# Nanobody substitutions against a Slackia Hpt domain-containing protein

Our target is an Hpt domain-containing protein from Slackia.

Target sequence: MANIKEALAGVADYDAAVERFMGSEAMYVRFLGKFVNDESYGKLVAAMDAGDAKSAFEAAHTLKGTSATLELTDVARATGPVVESLRAGDVEVARTVFPPLKSAYDQAMEVLRAL

Starting nanobody, numbered sequentially along the chain: QVQLQESGGGLVQPGGSLRLSCSASGSISGDYFMGWYRQALGKQRELVANIDPDGDAYYIDSVKGRFTISRDNAKNMVYLQMNSLKPEDTAVYFCNAIQMLSFPDPRFNNYWGQGTQVTVSS

Predicted starting complex, target first:
Amino acid sequence: MANIKEALAGVADYDAAVERFMGSEAMYVRFLGKFVNDESYGKLVAAMDAGDAKSAFEAAHTLKGTSATLELTDVARATGPVVESLRAGDVEVARTVFPPLKSAYDQAMEVLRAL
Amino acid sequence: QVQLQESGGGLVQPGGSLRLSCSASGSISGDYFMGWYRQALGKQRELVANIDPDGDAYYIDSVKGRFTISRDNAKNMVYLQMNSLKPEDTAVYFCNAIQMLSFPDPRFNNYWGQGTQVTVSS
């Protein structure tokens, strides 16, 4: 099994996360597993495709919160502009700032699923 | 609210053994992550061992092979068997319970015991 810290290099701030989870890598890994199964990203994509700014906002806001808590720093950072566009009700702007989020999310998920 | 009470601390010589017990005031069956932390004088509290709801145990490197955490959900008890004790194990040991409420909300209930002193001295 690969070292968890090394496996997460480039997608997560491992040290900050383990500190937040009270020094417990086991807790952090358990929550990362829950993130892999979380529907927020899929709901965000579906809502943007449907032009449903309210549903998209709720999904994006949840994704930003969960990714930030898990120190998935690129995902959290890239979700911010999407959340703010959708707060303003502007799905078209959200779509223009979405590609960095897709890239960060796909990269994180590839790593998390291999754990 | 879960209340935790530790027992079993004391003074032992290097190489000795102690068994810490933690009694919970409610069911710890289900979604509880149980653990033992310790705080030596002048240091930050650190994880020693924890055991997840499925019974999988984790230990910090300095205690692996010497300490064993276990849980008895029927009795609402958690134990830390400490063997081959060293002076650097001297600390106040705290029982900890974390109830995982939900995901994606990362907030969880976090309960601490009052601590029990372990002193390893020749």
């Amino acid at each position: 099994m690969a070292n968890i810290k090394e496996a997460l290099a480039g997608v997560a701030d491992y040290d900050a996360a383990v500190e937040r989870f009270m020094g417990s890598e086991a807790m952090y890994v358990r929550f990362l597993g829950k993130f892999v199964n979380d529907e927020s990203y899929g709901k965000l994509v579906a809502a943007m495709d449907a032009g449903d700014a309210k549903s998209a906002f709720e999904a994006a806001h949840t994704l930003k919160g969960t990714s930030a808590t898990l120190e998935l720093t690129d995902v959290a950072r890239a979700t911010g502009p999407v959340v703010e566009s959708l707060r303003a009700g502007d799905v078209e702007v959200a779509r223009t700032v979405f590609p960095p989020l897709k890239s960060a999310y796909d990269q994180a998920m590839e790593v998390l699923r291999a754990l | 609210q879960v209340q935790l009470q530790e027992s079993g601390g004391g003074l032992v010589q290097p190489g000795g053994s102690l068994r810490l017990s933690c009694s919970a005031s409610g069911s710890i069956s289900g979604d509880y992550f149980m653990g033992w932390y310790r705080q030596a004088l002048g240091k930050q509290r650190e994880l020693v061992a924890n055991i997840d709801p499925d019974g999988d145990a984790y230990y910090i490197d300095s205690v692996k092979g010497r300490f064993t955490i276990s849980r008895d959900n029927a009795k609402n008890m958690v134990y830390l068997q400490m063997n081959s004790l060293k002076p650097e194990d001297t600390a106040v040991y705290f029982c900890n319970a974390i109830q995982m409420l939900s995901f994606p909300d990362p907030r969880f209930n976090n309960y601490w015991g009052q601590g029990t002193q372990v002193t390893v001295s020749s």

Everything we say about binding comes from computation: the structures and outcomes are predicted, not measured.

## 1. M100L+L101I+F103L

Once M100L+L101I+F103L is made, the binder is predicted to grip more loosely than the starting design, which remains our template, the best design so far. All three substitutions keep these CDR3 positions hydrophobic. Neither design can be placed reliably on the target, so we have no contacts to explain the loss.

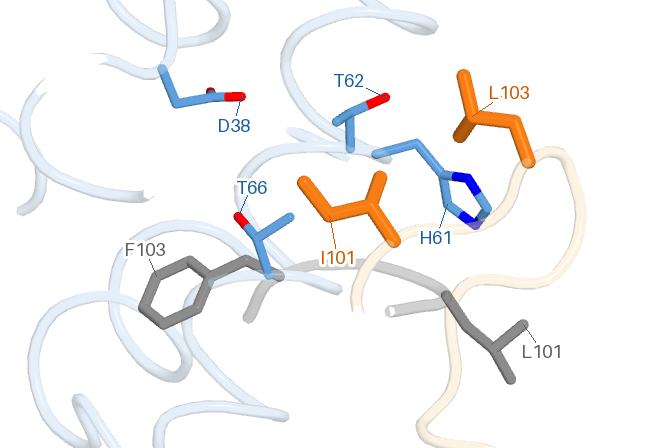
F103L and L101I near target D38, H61, T62 and T66, with the old binder laid onto the new pose, old side chains gray, new ones orange and target residues blue. Throughout, dashed lines are the polar contacts of just the one model drawn; the description keeps to bonds found in a majority of the models.

## 2. P106W

With P106W, the binder is now expected to bind more readily. A credible pose appears, with this CDR3 tryptophan against target F21, F31 and T69. Its broad ring plausibly gives the loop an anchor among the phenylalanines. We carry it forward.

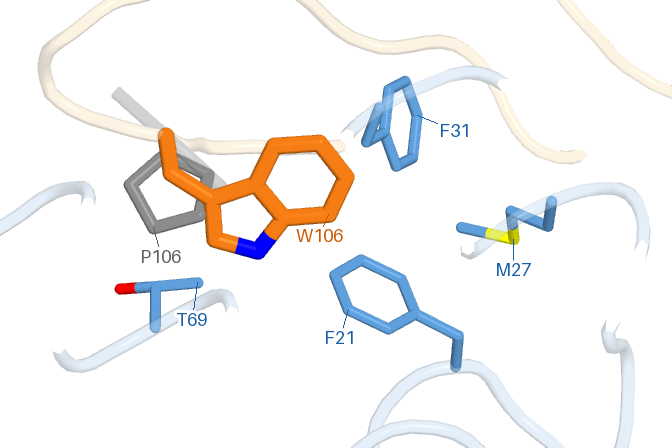
P106W with target F21, M27, F31 and T69.

## 3. I98L

By the model's reckoning, the I98L variant is a much weaker binder than the template. In CDR3, I98 rests against target M22 and M27; with leucine, the pose becomes uncertain. These side chains are isomers, so shape probably matters here, perhaps the branch next to the backbone. We keep isoleucine.

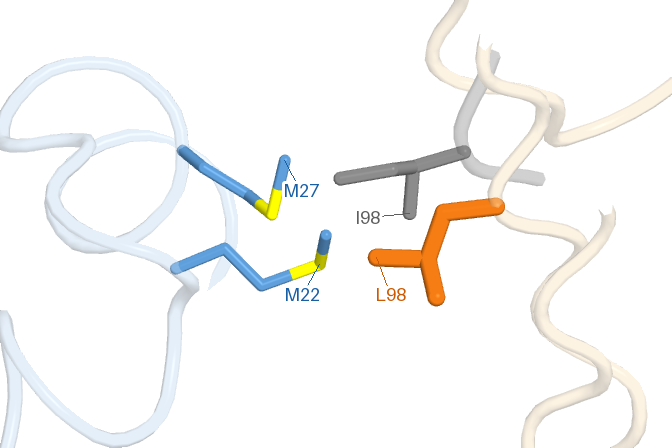
I98L with target M22 and M27.

## 4. N110G

Once we make N110G, the predicted grip is far looser than the template's. Binder N110, in CDR3, only grazes target M22, yet the variant has no dependable pose. So small a contact hardly explains that; glycine may make the loop too flexible. Asparagine stays.

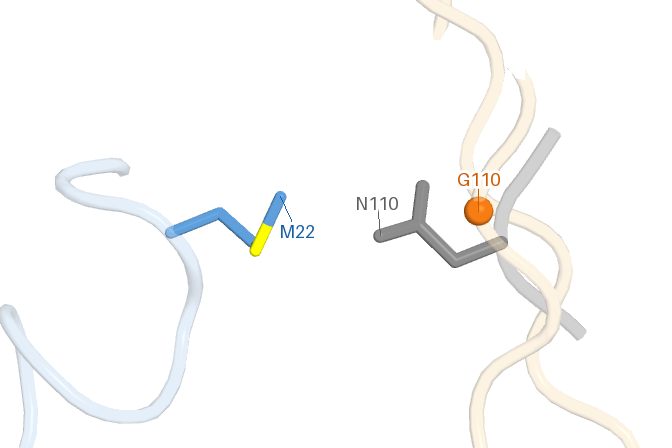
N110G with target M22.

## 5. W106L

Given W106L, the binder is predicted to bind more readily. Tryptophan lies against target F21, F31 and T69; leucine gives up F21, keeps the other two, and adds T66 and L70. A smaller hydrophobic group can apparently settle well against these helices too. This becomes our template.

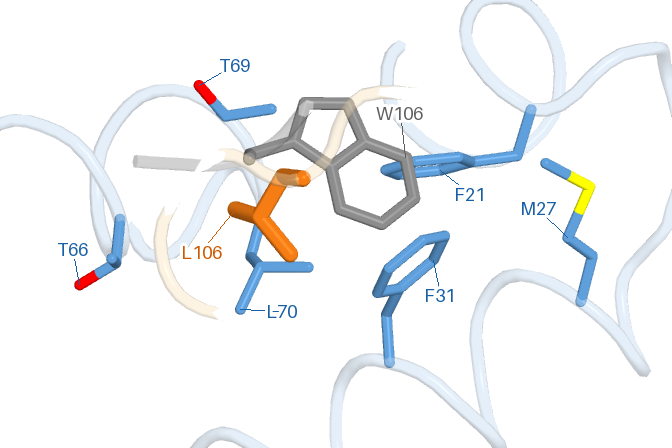
W106L with target F21, M27, F31, T66, T69 and L70.

## 6. P104T

The model rates the P104T variant a far weaker binder than the template. The CDR3 proline sits against target T62, and with threonine we lose any reliable placement. Proline's rigidity may support this particular version of the loop, so the template stands.

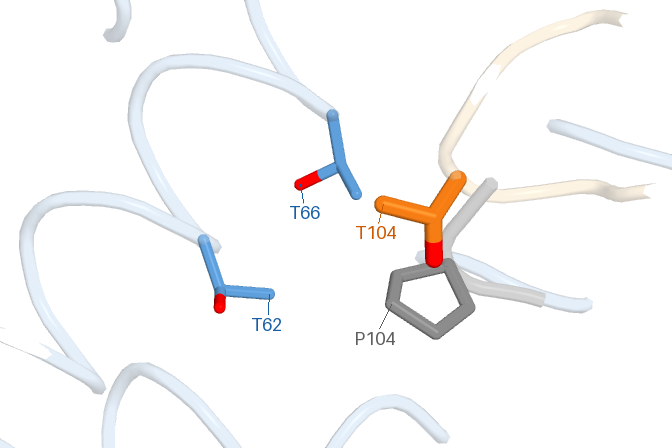
P104T with target T62 and T66.

## 7. I98V

Once I98V is made, the binder is expected to grip more tightly than the template. Valine meets target M22 and M27, just as isoleucine does. Elsewhere, binder M100 leaves target R30, and binder F108 leaves target F21 and M27, so the contacts alone don't explain the gain.

But recall leucine at this position. Valine and isoleucine both branch at the beta carbon, while leucine branches farther out, which suggests a preference for beta branching. We adopt V98.

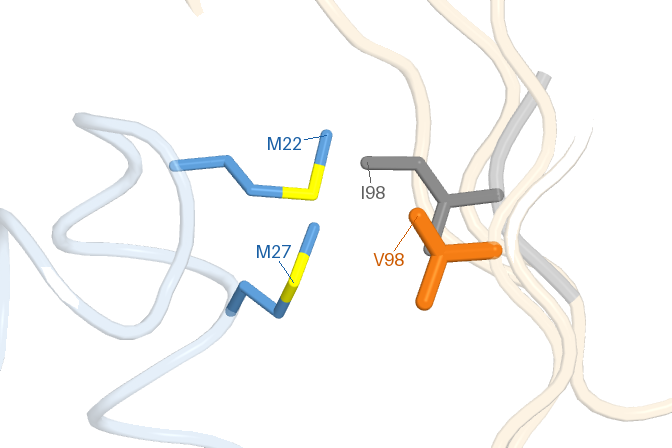
I98V with target M22 and M27.

## 8. L106W

Bring tryptophan back with L106W, and predicted binding is about as before. In the current template, leucine touches target T66 and T69; tryptophan touches G65 and T69. Meanwhile, binder M100 trades target K34 for M27 and R30, and binder V98 loses target M22. These exchanges may roughly cancel. We stay with leucine.

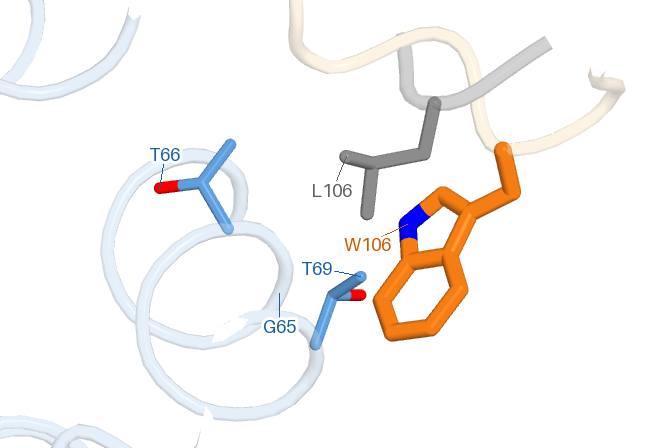
L106W with target G65, T66 and T69.

## 9. Y58V

By the model's estimate, the Y58V variant binds much more weakly than the template. The CDR2 tyrosine leans on target A26, which the shorter valine scarcely reaches. With so small a partner, the binder probably has to supply the reach.

Binder M100 also loses target K34. Notice that binder D52 gains a salt bridge to target R30, and that this isn't enough to compensate. We keep Y58.

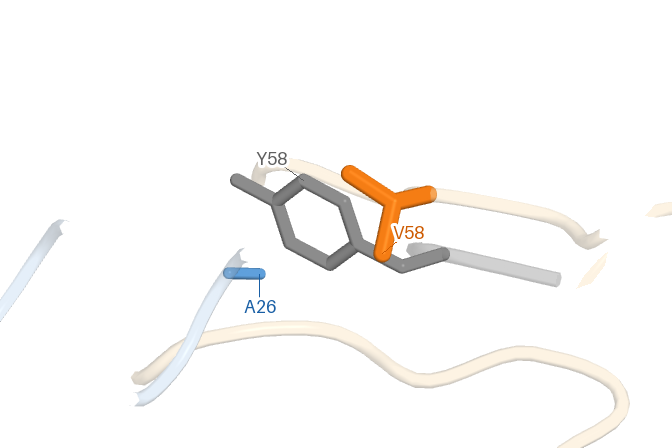
Y58V with target A26.

## 10. P53S+P104T+L106W

Once P53S+P104T+L106W is made, the modelled grip is tighter than the template's. In CDR2, proline's packing against target R30 becomes a hydrogen bond from serine. Binder T104 keeps proline's contact with target T62. And where leucine meets target T66 and T69, W106 also covers F21, F31 and L70.

Around them, binder D31 gains contact with target K34, binder D52 forms a salt bridge to target R30, and binder N110 leaves target M22.

Remember that P104T alone was very costly in an earlier template, and L106W alone was neutral in this one. Their effects seem to depend on their neighbours, and we can't credit any single substitution. All three go forward.

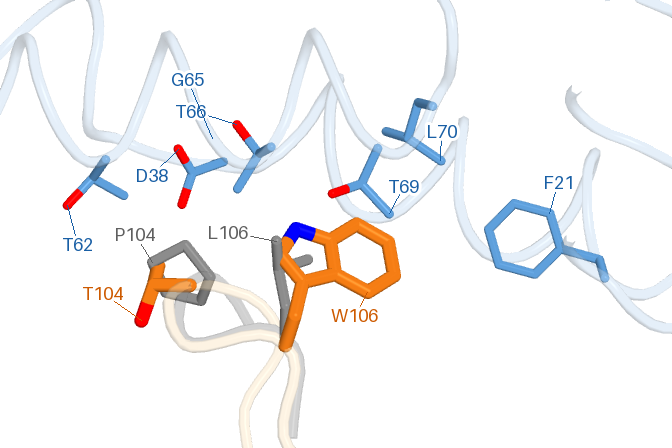
L106W and P104T with target F21, D38, T62, G65, T66, T69 and L70.

## 11. F33K

Carrying F33K, the binder is predicted to bind far less readily. In CDR1, F33 lies across target A26, M27 and R30; with lysine, no trustworthy pose emerges. The likely costs are the lost aromatic surface and a positive charge beside the target's arginine. Phenylalanine stays.

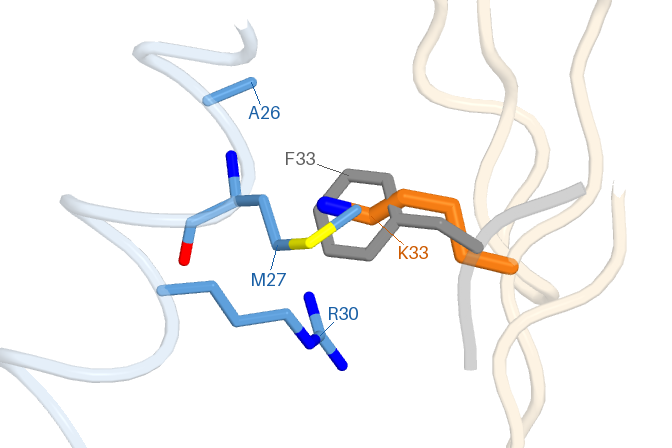
F33K with target A26, M27 and R30, the variant laid onto the earlier design's pose.

## 12. F103Y

As the model sees it, the F103Y variant is a weaker binder than the template. Binder F103 nestles among target K34, F35, D38, T66 and L70, whereas tyrosine retains only K34. Binder D31 and V98 also lose their packing against target K34 and M22, respectively. We've added only a hydroxyl, but this site may lack room for it or a partner to satisfy it. We keep F103.

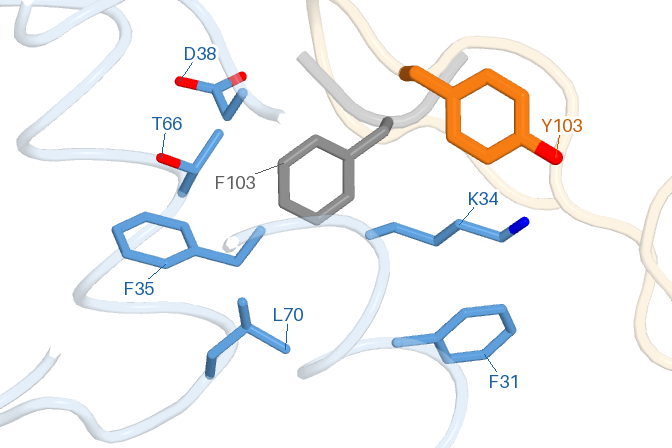
F103Y with target F31, K34, F35, D38, T66 and L70.

## 13. M34L+T104G+W106L

Once we make M34L+T104G+W106L, the binder is expected to hold on more loosely than the template. Binder position 34, in CDR1, makes no consistent target contact either way. Threonine at 104 rests on target T62, while glycine only brushes T62 and T66. Leucine at 106 keeps target T66 and T69 and adds G65, but loses F21, F31 and L70.

Binder N110 takes over target M22 from V98, and binder D31 stops packing against target K34. Reduced hydrophobic coverage and a floppier loop could both contribute, though we can't separate the substitutions. The template is unchanged.

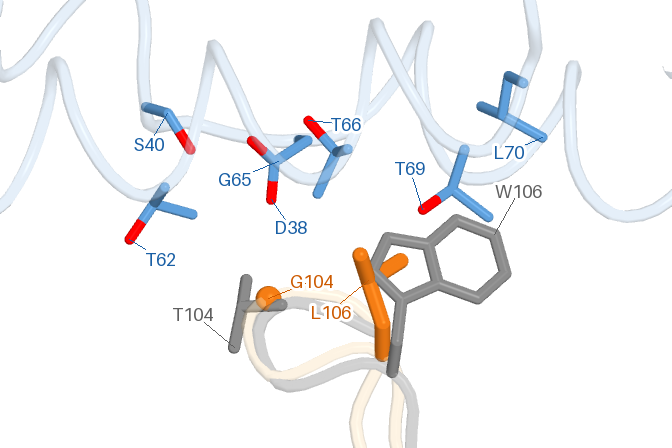
W106L and T104G with target D38, S40, T62, G65, T66, T69 and L70.

## 14. N96D

With N96D, the binder is computed to bind much less readily. Binder N96, at the base of CDR3, has only a glancing contact with target M22, yet aspartate leaves the pose unresolved. The contacts tell us little; perhaps a negative charge is poorly tolerated at the foot of the loop. We retain asparagine.

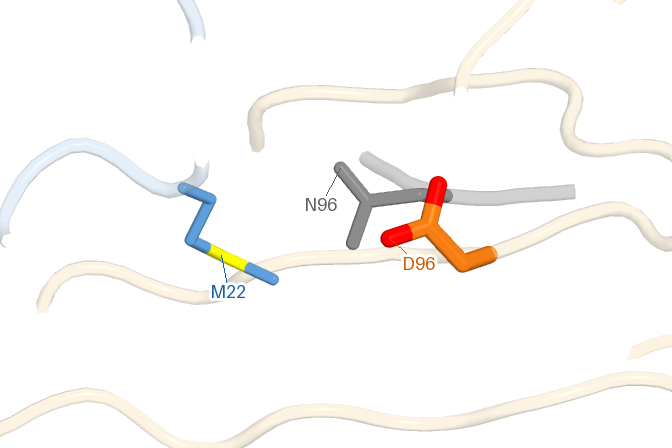
N96D with target M22.

## 15. T104S

By the model's reckoning, the T104S variant is about as good a binder as the template. Threonine presses against target T62, while serine just skims T62 and T66. The extra methyl group therefore seems to contribute little here. With no clear gain, we keep T104.

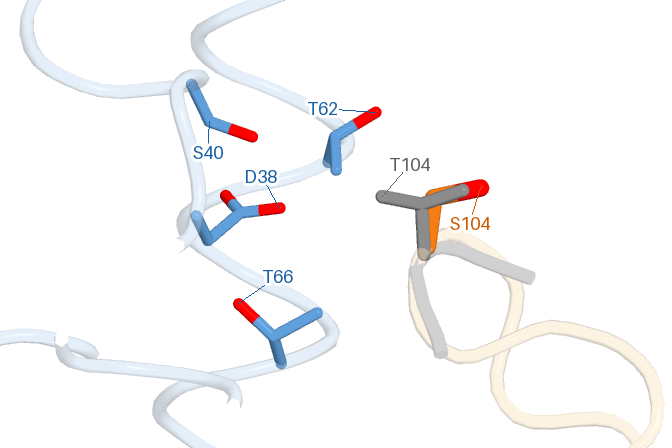
T104S with target D38, S40, T62 and T66.

## 16. F103S

Once F103S is made, the predicted hold is looser than the template's. Of phenylalanine's target partners, K34, F35, D38, T66 and L70, serine keeps only a faint touch on K34.

Binder W106 picks up target K34, F35 and D38 but gives up F21 and T69, and binder T104 loses target T62. Tryptophan appears to fill part of the vacancy at the expense of its own site. F103 stays.

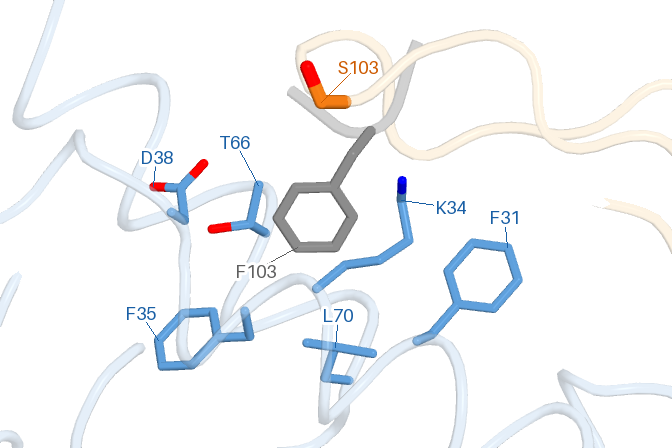
F103S with target F31, K34, F35, D38, T66 and L70.

## What this target wants from a binder

Our best design is variant 10, which carries P53S+I98V+P104T+P106W relative to the start. It is predicted to bind far better than the starting nanobody, with a confidently modelled interface.

Final sequence: QVQLQESGGGLVQPGGSLRLSCSASGSISGDYFMGWYRQALGKQRELVANIDSDGDAYYIDSVKGRFTISRDNAKNMVYLQMNSLKPEDTAVYFCNAVQMLSFTDWRFNNYWGQGTQVTVSS

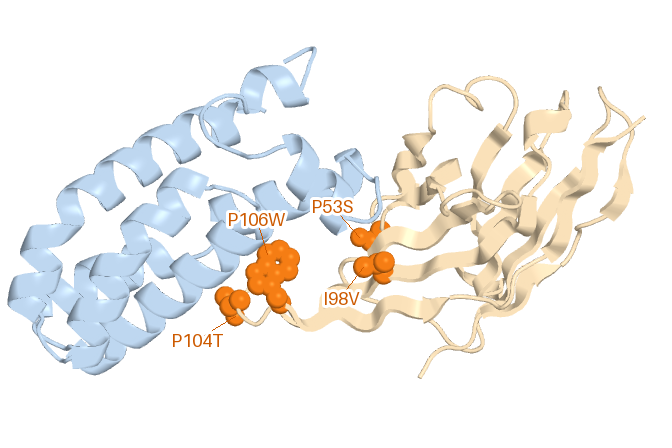
The whole final complex, with the target pale blue, the binder pale orange and side chains that differ from the start as orange spheres.

So what do the predictions favor? First, hydrophobic CDR3 side chains against the target's helices. Binder position 103 prefers phenylalanine to tyrosine or serine, beside target F35 and L70. Position 106 accepts leucine or tryptophan depending on context, with tryptophan reaching target F21 and F31 in our best design. Position 98 favors compact, beta-branched valine against target M22 and M27.

Second, they favor keeping the aromatic binder residues F33 and Y58 against target A26, with polar partners for the positive charges nearby. In the final model, binder D31, D52 and D54 form salt bridges to target R30, binder S53 hydrogen-bonds to it, and D31 also pairs with target K34. The framework joins in, with binder Y37 and W112 on target M22. None of these polar or framework contacts is tested in isolation.

Finally, the predictions advise against lysine at binder position 33, valine at 58, aspartate at 96, leucine at 98 and glycine at 110. Positions 96 and 110 remind us that a residue can matter while hardly touching the target. And position 104, where threonine is costly in one template yet belongs to the best design, tells us to judge each substitution in the company of its neighbours.